The starting design is a 94-residue minibinder that lays two helices, joined by a short loop, against a TetR family transcriptional regulator from Pseudomonadota.

Target sequence: MQKAARRSRPAAQPPAAQPPGRPREFDMDTALDGAVRVFCERGYHATSIGDLTAAMRLATGSVYKAFRDKHAVFVAAFERYASVRREQTRSAAARGANGRERLRLVLESYVEHSQGSEGRRGCIVVGSAVELSAVDPVIRARVSAQLATNESFIAGLIREGQADGSIPEHVEADDTARLMICITQGLRVVGKARLPLDGERLVGVAMKLLA

Starting design: SKKKKKLKKKVEELIEELQDKIDEIMSRAFDVNSKKADKIYKALMKIDNAVNKIHVKLQRDTDNLKEWIKILKKFKKILKKLEKLLEIVEEEEQ

This is the structural model for those sequences.
């Protein structure tokens, strides 16, 4: 493998030449995924620049050419993580035939990402909320916005279920969505603490909120 | 029983030991970022999934403790082999 070069690709043909500006955006997503991993595992303060350069596969000078400081890397990693998770949540919901099943699939996705090695690695959003919200207004605002976005999405699924008949009309969509957000964040905490998560049973109990 | 409690504690200790080792090797394999390291990472994911399933079942089932100890010890041997393979890959990638 080439030293700093990237991920392997099928070798049947050379890749087409990239337009100007495109290789940096492609490399940056891969690099930020590495930063996300390290920040999820260790948090902000315990992650060194050396840890970041190793995980991002960038020389220290390249990191500082792209980012003013560690905080800027963290903000970018946070948004990369949040964006990937929002898409995973949307994709999970898209497989459901009605509002109730879409919500079940969303909760199952949260359990899946909260257990095993990924669960032990942690969640940058939950980690940020705990580590930084009291002292970092920029990160606090981003945590709040991400949670609010996810809450609105869940509330929307509940209202879809009410419209299609899969969720009873008496369910208070906003209150239930807030409680489900609390559950999803708790799953990330519990999974990182290495408590085993029986997803089928836990989701089944959570879905009783829609009875 | 006292014997079941001892066996369950052994299963729990093996699980924790394996989880620590899996996380260590996965982190190193991710950092190398090569086709060979990716294969090692995928093998670790499979072992991790199997360990997690035993961990979940252990919460409500104590009828298979000796069998789980055997399986977990087998995973431990496989992890040692994967680590040695990763050491070779790490030296090739410098």
């Amino acid at each position: 493998m080439q030293k700093a070069a990237r991920r392997s690709r099928p070798a049947a043909q050379p890749p087409a030449a990239q337009p100007p500006g495109r290789p940096r955006e492609f490399d940056m997503d891969t690099a930020l995924d590495g930063a996300v991993r390290v920040f999820c595992e260790r948090g902000y303060h315990a992650t060194s620049i050396g840890d970041l350069t190793a995980a991002m596969r960038l020389a220290t000078g390249s990191v500082y050419k792209a980012f003013r400081d560690k905080h800027a890397v963290f903000v970018a990693a946070f948004e990369r993580y949040a964006s990937v998770r929002r898409e995973q949540t949307r994709s999970a919901a898209a497989r459901g035939a009605n509002g109730r099943e879409r919500l079940r699939l969303v909760l199952e996705s949260y359990v899946e990402h909260s257990q095993g090695s990924e669960g032990r690695r942690g969640c940058i959003v939950v980690g940020s909320a705990v580590e930084l919200s009291a002292v970092d207004p920029v990160i606090r605002a981003r945590v709040s916005a991400q949670l609010a976005t996810n809450e609105s999405f869940i509330a929307g699924l509940i209202r879809e279920g009410q419209a299609d008949g899969s969720i009873p009309e008496h369910v208070e969509a906003d209150d239930t969505a807030r409680l489900m957000i609390c559950i999803t964040q708790g799953l990330r905490v519990v999974g990182k603490a290495r408590l085993p998560l029986d997803g089928e049973r836990l989701v089944g109990v959570a879905m009783k909120l829609l009875a | 029983s006292k014997k079941k409690k001892k066996l369950k504690k052994k299963v729990e200790e093996l699980i924790e030991e394996l989880q620590d080792k899996i996380d260590e090797i996965m982190s190193r394999a991710f950092d190398v970022n090569s086709k060979k390291a990716d294969k090692i990472y995928k093998a670790l994911m499979k072992i991790d999934n199997a360990v997690n399933k035993i961990h979940v079942k252990l919460q409500r089932d104590t009828d298979n403790l000796k069998e789980w100890i055997k399986i977990l010890k087998k995973f431990k041997k496989i992890l040692k082999k994967l680590e040695k393979l990763l050491e070779i890959v790490e030296e090739e990638e410098q």

On the binder's first helix, D20 and D23 form salt bridges with the target's R194, and D23 also pairs with its R120. Further along, the binder's F30 rests on the target's G34 and R37. On the second helix, the binder's D48 engages the target's S117 and R120, while H55, V56 and Q59 lie along a target loop at P196 and D198. Every structure here, and every gain, loss or tie, is a computed estimate and not a measurement. Each design is compared with the reference, the best one so far, which to begin with is the starting design.

What happens with Q19->F, at a first-helix glutamine that lies against the target's R120? The design ranks about level with the reference, and the replacement is not kept. F19 touches both R120 and R194 of the target. As the pose shifts, the binder's E16 gains a salt bridge to R194, while its D48 loses a hydrogen bond to the target's S117. These changes may simply cancel.

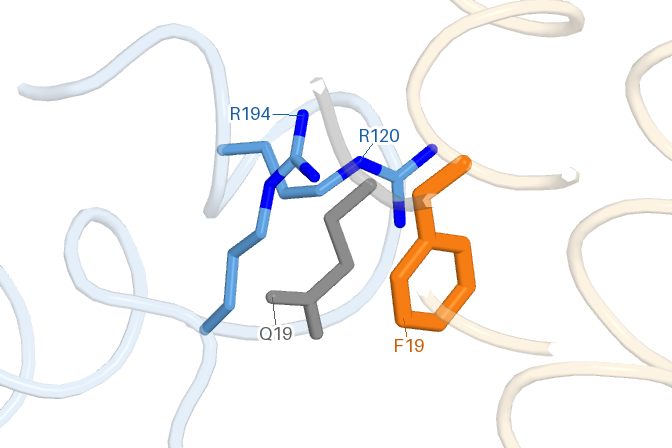
Q19->F beside the target's R120 and R194, with the old side chain in gray, the new one in orange and target residues in blue. These views use one predicted model apiece and draw its polar contacts as dashes; the text counts only contacts that most of the models share.

Suppose the same replacement comes with two more on that helix, as Q19->F/M26->D/S27->N, where M26 rests on the target's S117 and S27 only grazes its R37? This design comes out ahead in the prediction and becomes the reference. D26 forms salt bridges with the target's R37 and R121 and hydrogen bonds to S117 and the R37 backbone, and N27 also hydrogen bonds to R37. The pose shifts, restoring the E16 salt bridge just seen and loosening the second helix's hold on the target's Q115 and S117. Since F19 alone made no difference, the likely gain is from placing an acid and an amide among arginines, though their shares cannot be separated.

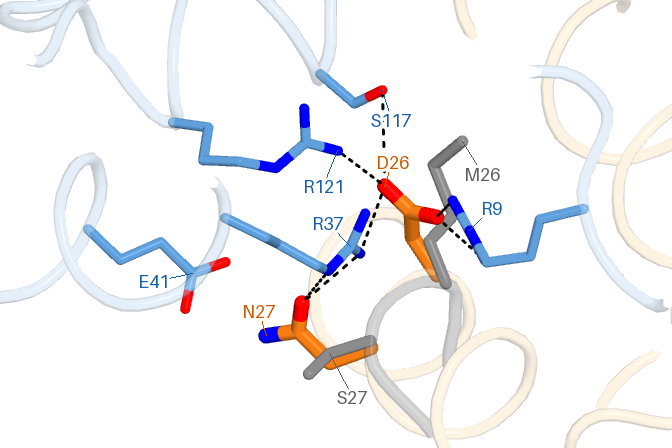
M26->D/S27->N, with the target's R37, E41, S117 and R121.

How does E16->M/F19->Y/R60->Q fare? In the reference, E16 pairs with the target's R194, F19 lies on R120 and R194, and the binder's R60, on the second helix, sits close to the like charge of the target's R201. The design ranks far lower and is dropped. It has no reliable pose, so there are no new contacts to read. Losing the acid beside R194 could matter, but any of the three replacements may be responsible.

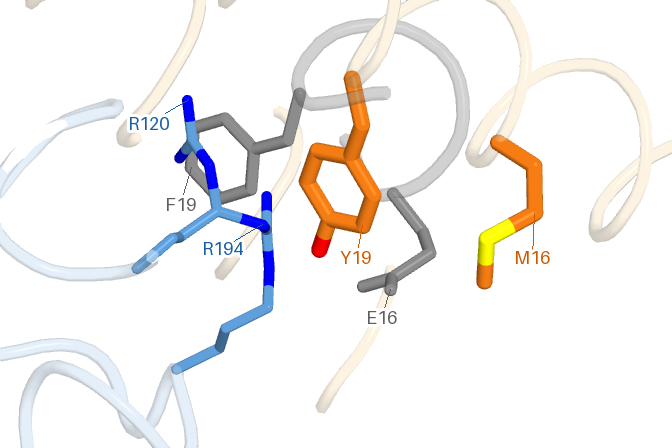
E16->M/F19->Y, with the target's R120 and R194.

And F19->W/N33->K/D38->Q/Y41->K? Besides F19 on its arginines, this involves N33 in the binder's loop, which touches the target's R57, and two second-helix residues: D38, which just brushes the target's R9, and Y41, which now has no consistent partner. The result is a much poorer predicted binder, again without a dependable pose, and the reference stays. Tryptophan may be too bulky at position 19, but with four replacements that is only a guess.

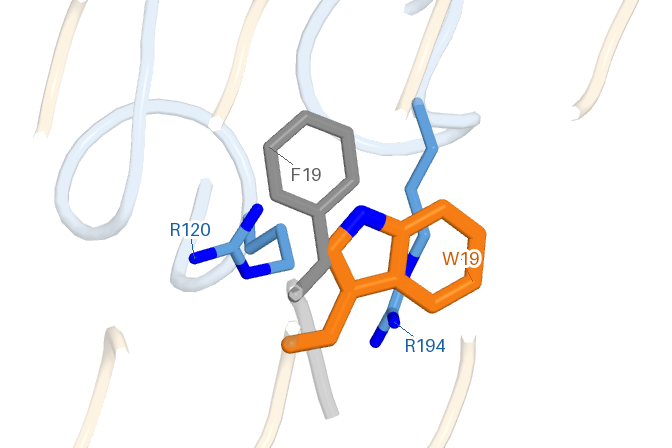
F19->W, with the target's R120 and R194.

What about D31->Y alone, at the end of the first helix, where the aspartate now hardly reaches the target's R57? The modelled interaction gets stronger, and this design becomes the reference. Y31 lies against the target's A55 and R57 and hydrogen bonds to the A55 backbone. In the shifted pose, the binder's F30 also reaches the target's D33, while D26 gives up its backbone hydrogen bond to the target's R37. The gain belongs to this one replacement, probably because a large ring with a polar tip covers surface that the short aspartate left unused.

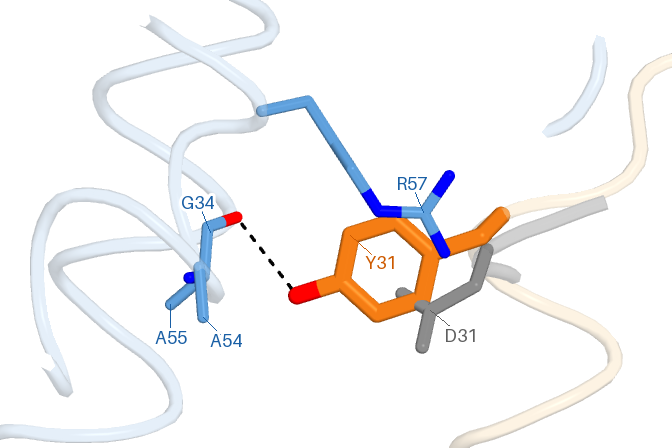
D31->Y near the target's A54, A55 and R57, with the old binder laid onto the new pose.

What does Q59->A do, at a second-helix glutamine resting on the target's P196? The ranking is essentially unchanged, and Q59 stays. Alanine makes no lasting contact with the target, which suggests that the glutamine's touch on the proline contributes little.

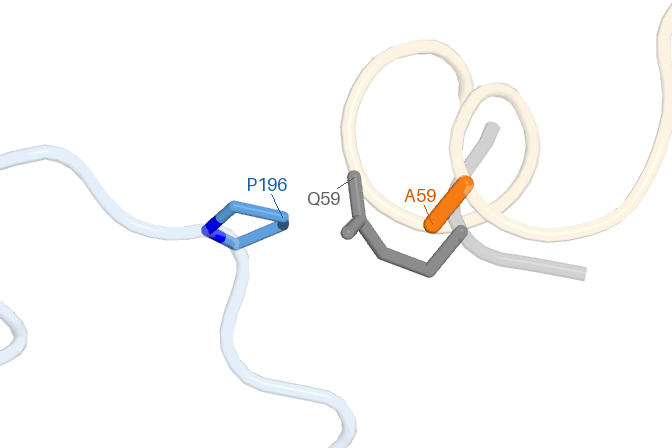
Q59->A, with the target's P196.

And V32->Y, at a loop valine that has no regular contact with the target in the reference? The prediction is a tie, so the valine remains. Y32 only skims the target's K3 and R57. Unlike its neighbor Y31, this ring seems to find no surface to settle on.

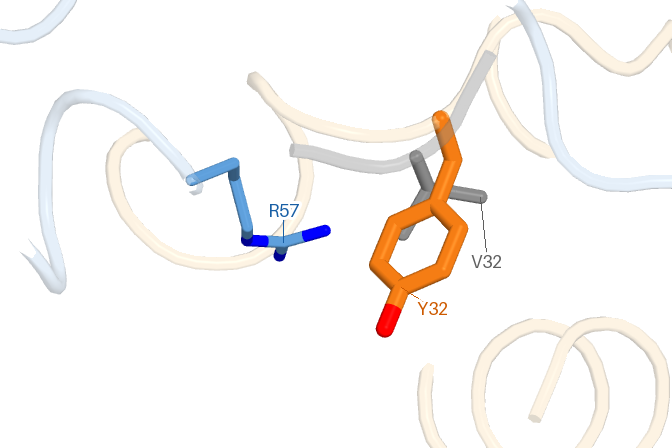
V32->Y near the target's R57, with the old binder laid onto the new pose.

Where does F30->L/D48->N/R60->A land? F30 covers the target's D33, G34 and R37. D48 touches the target's G116, hydrogen bonds to the S117 backbone and pairs with R120. R60 now pairs with the target's D198, though it is still close to R201. The combination is predicted to impair binding and is set aside. L30 no longer reaches G34, N48 makes hydrogen bonds to R120 and the Q115 backbone in place of the salt bridge, and A60 loses touch with the target. The shifted pose adds hydrogen bonds from the binder's D23 and D26, but these apparently do not make up for the lost charge pairs and the smaller side chain at position 30.

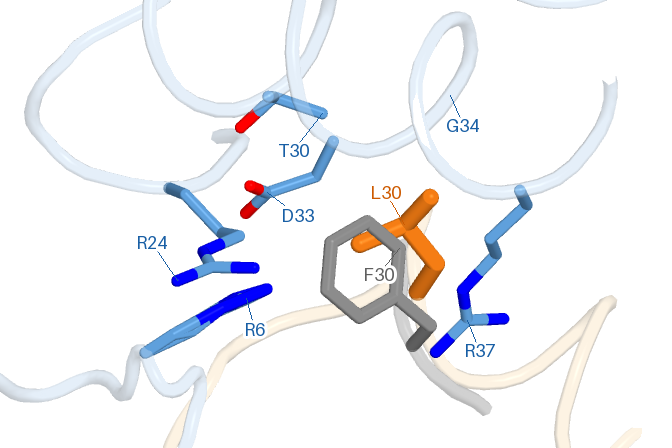
F30->L near the target's D33, G34 and R37, with the old binder laid onto the new pose.

What follows from E16->D/A29->Y/F30->Y, all on the first helix, with E16 paired to the target's R194, A29 free of the target and F30 on the patch just described? The design comes out neither ahead nor behind, and nothing is carried forward. D16 keeps the salt bridge, Y29 finds no partner, and Y30 retains only R37. The binder's D23 gains a hydrogen bond to the target's S117 as D48 loses its contacts with G116 and the S117 backbone. Keeping an acid at 16 and a ring at 30 may be enough to hold level.

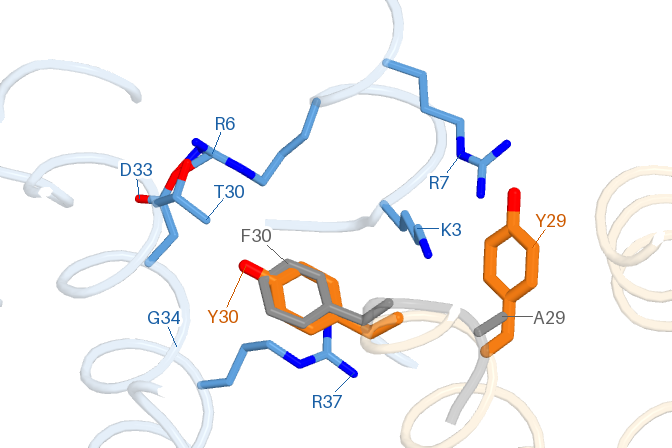
A29->Y/F30->Y, with the target's T30, D33, G34 and R37.

How about N33->K/K35->P/M45->K/Q94->N? In the reference, the binder's N33, K35 and terminal Q94 have no stable target contacts, and M45, on the second helix, lightly touches the target's S117. This design ranks higher, and all four replacements pass into the reference. K45 forms a salt bridge with the target's E112, K33 and P35 graze its P15 and P14 respectively, and N94 stays clear. The pose shifts, with the same exchange between the binder's D23 and D48 as in the previous design. The new charge pair is the most visible explanation, and proline may also steady the start of the second helix, but neither is tested alone.

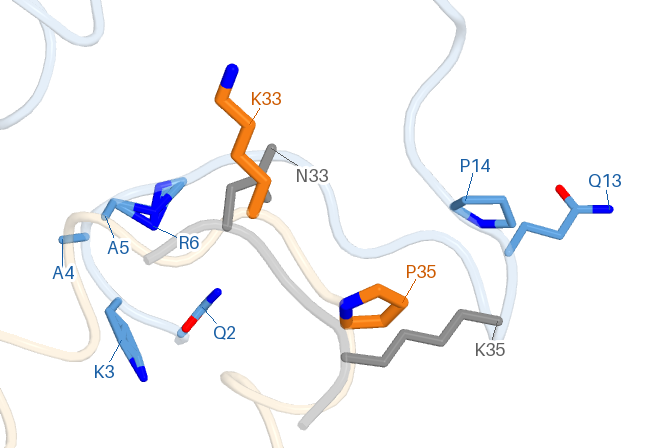
N33->K/K35->P, with the target's K3, R6, Q13 and P14.

What if the binder's N27, which hydrogen bonds to the target's R37, is lengthened by N27->Q? The modelled interaction is about as strong as before, and N27 is retained. Glutamine makes the same hydrogen bond, so the position seems to accept either length of amide.

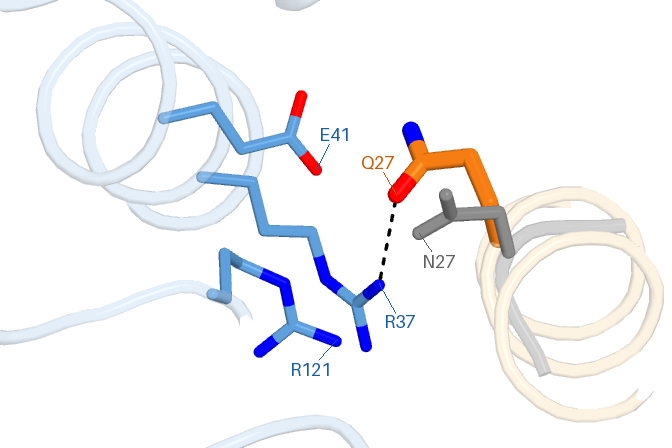
N27->Q, with the target's R37, E41 and R121.

And if that asparagine facing R37 takes a charge instead, with N27->D? Once more the ranking hardly moves, and the reference stands. D27 forms a salt bridge with R37 but also sits near the target's E41. Repulsion from that acid plausibly offsets the attraction to the arginine.

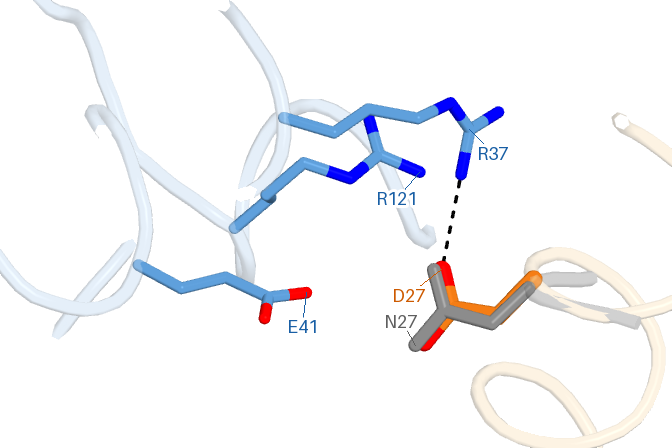
N27->D, with the target's R37, E41 and R121.

What comes of D23->E/D26->Y/Y31->F? D23 bonds to the target's S117, R120 and R194, D26 pairs with its R37 and R121, and Y31 holds its A55 and R57. The design falls far behind in the prediction and is discarded. In a shifted pose, E23 keeps S117 and R120 but trades R194 for R121, and Y26 merely leans on S117. F31 lies on the target's A54 and A55 and makes a backbone hydrogen bond with R57, but the bond to A55 is gone. Losing the salt bridges at position 26 is a likely cause, although the other replacements may share in it.

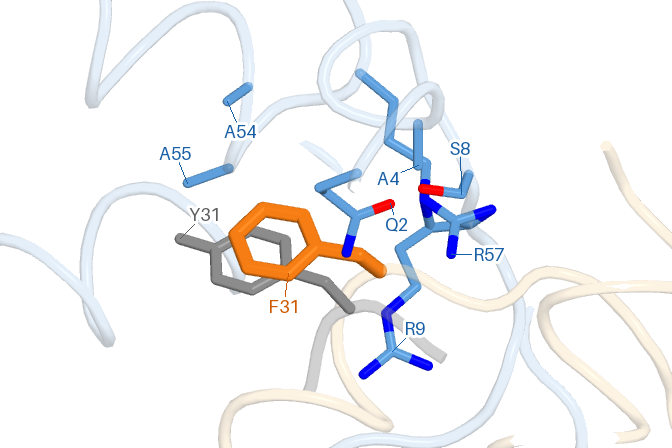
Y31->F, with the target's A54, A55 and R57.

What is the effect of Y41->R, at a second-helix tyrosine that currently rests on the target's K3? It has no clear effect on predicted binding, and the tyrosine stays. R41 finds no steady partner, while the binder's D48 regains contact with the target's G116. The contact with K3 appears dispensable.

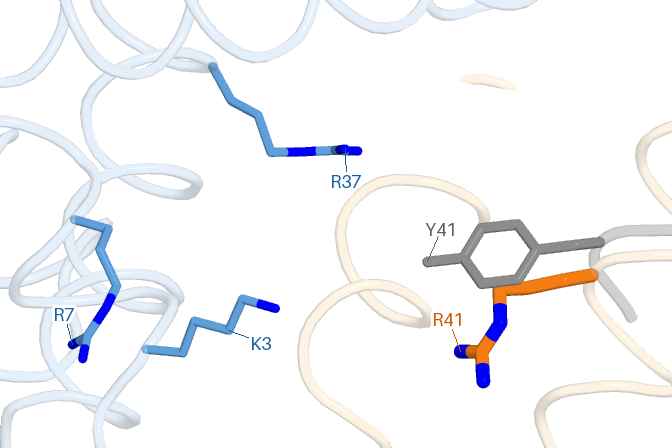
Y41->R, with the target's K3, R7 and R37.

How does D26->S/F30->L/D38->W compare, given that D26 pairs with the target's R37 and R121, F30 spans its D33, G34 and R37, and D38 now pairs with its R7? The modelled interaction gets much weaker, and the reference is kept. S26 scarcely meets the target's S117, L30 touches only R37, and W38 lies on the target's A17 with no salt bridge. The pose shifts, and although Y31 and D48 pick up contacts, the binder loses the bonds from D23 to S117, N27 to R37 and K45 to E112. Removing acids from an arginine-rich surface probably undoes much of the polar network, though no single replacement can be blamed.

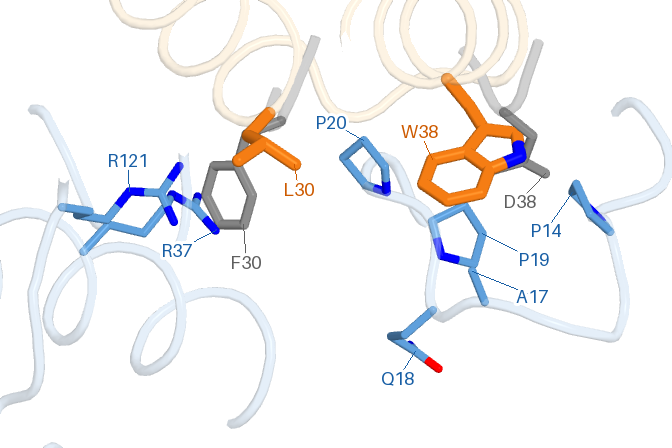
F30->L/D38->W, with the target's P14, A17, R37 and R121.

The best design overall therefore carries Q19->F/M26->D/S27->N/D31->Y/N33->K/K35->P/M45->K/Q94->N. It ranks far higher than the starting design, and its interface is predicted with confidence.

Final design: SKKKKKLKKKVEELIEELFDKIDEIDNRAFYVKSPKADKIYKALKKIDNAVNKIHVKLQRDTDNLKEWIKILKKFKKILKKLEKLLEIVEEEEN

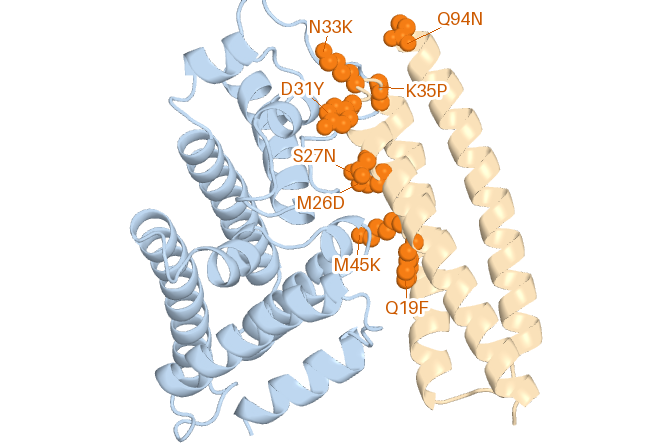
The whole final complex, with the target in pale blue, the binder in pale orange and the side chains that differ from the start as orange spheres.

For this target, the predictions favor a binder that meets arginines with acids: positions 16, 20 and 23 facing the target's R194, 23 and 48 facing R120, 26 between R37 and R121, and 38 near R7. At binder position 27, either amide or an aspartate serves about equally. The favored designs also have an aromatic ring at 30 against the target's R37, and a tyrosine at 31 on its A55 and R57, the only replacement to win by itself. Positive charge fits where the target offers an acid, as with the binder's K45 at E112 and R60 at D198. Positions 32, 41 and 59 seem to matter little.

The predictions argue against removing the acid at binder position 26, and more tentatively against neutralizing 16, 38 or 48, putting leucine at 30 or enlarging the phenylalanine at 19. Each of these appears only in losing designs with several replacements, so their individual costs remain uncertain.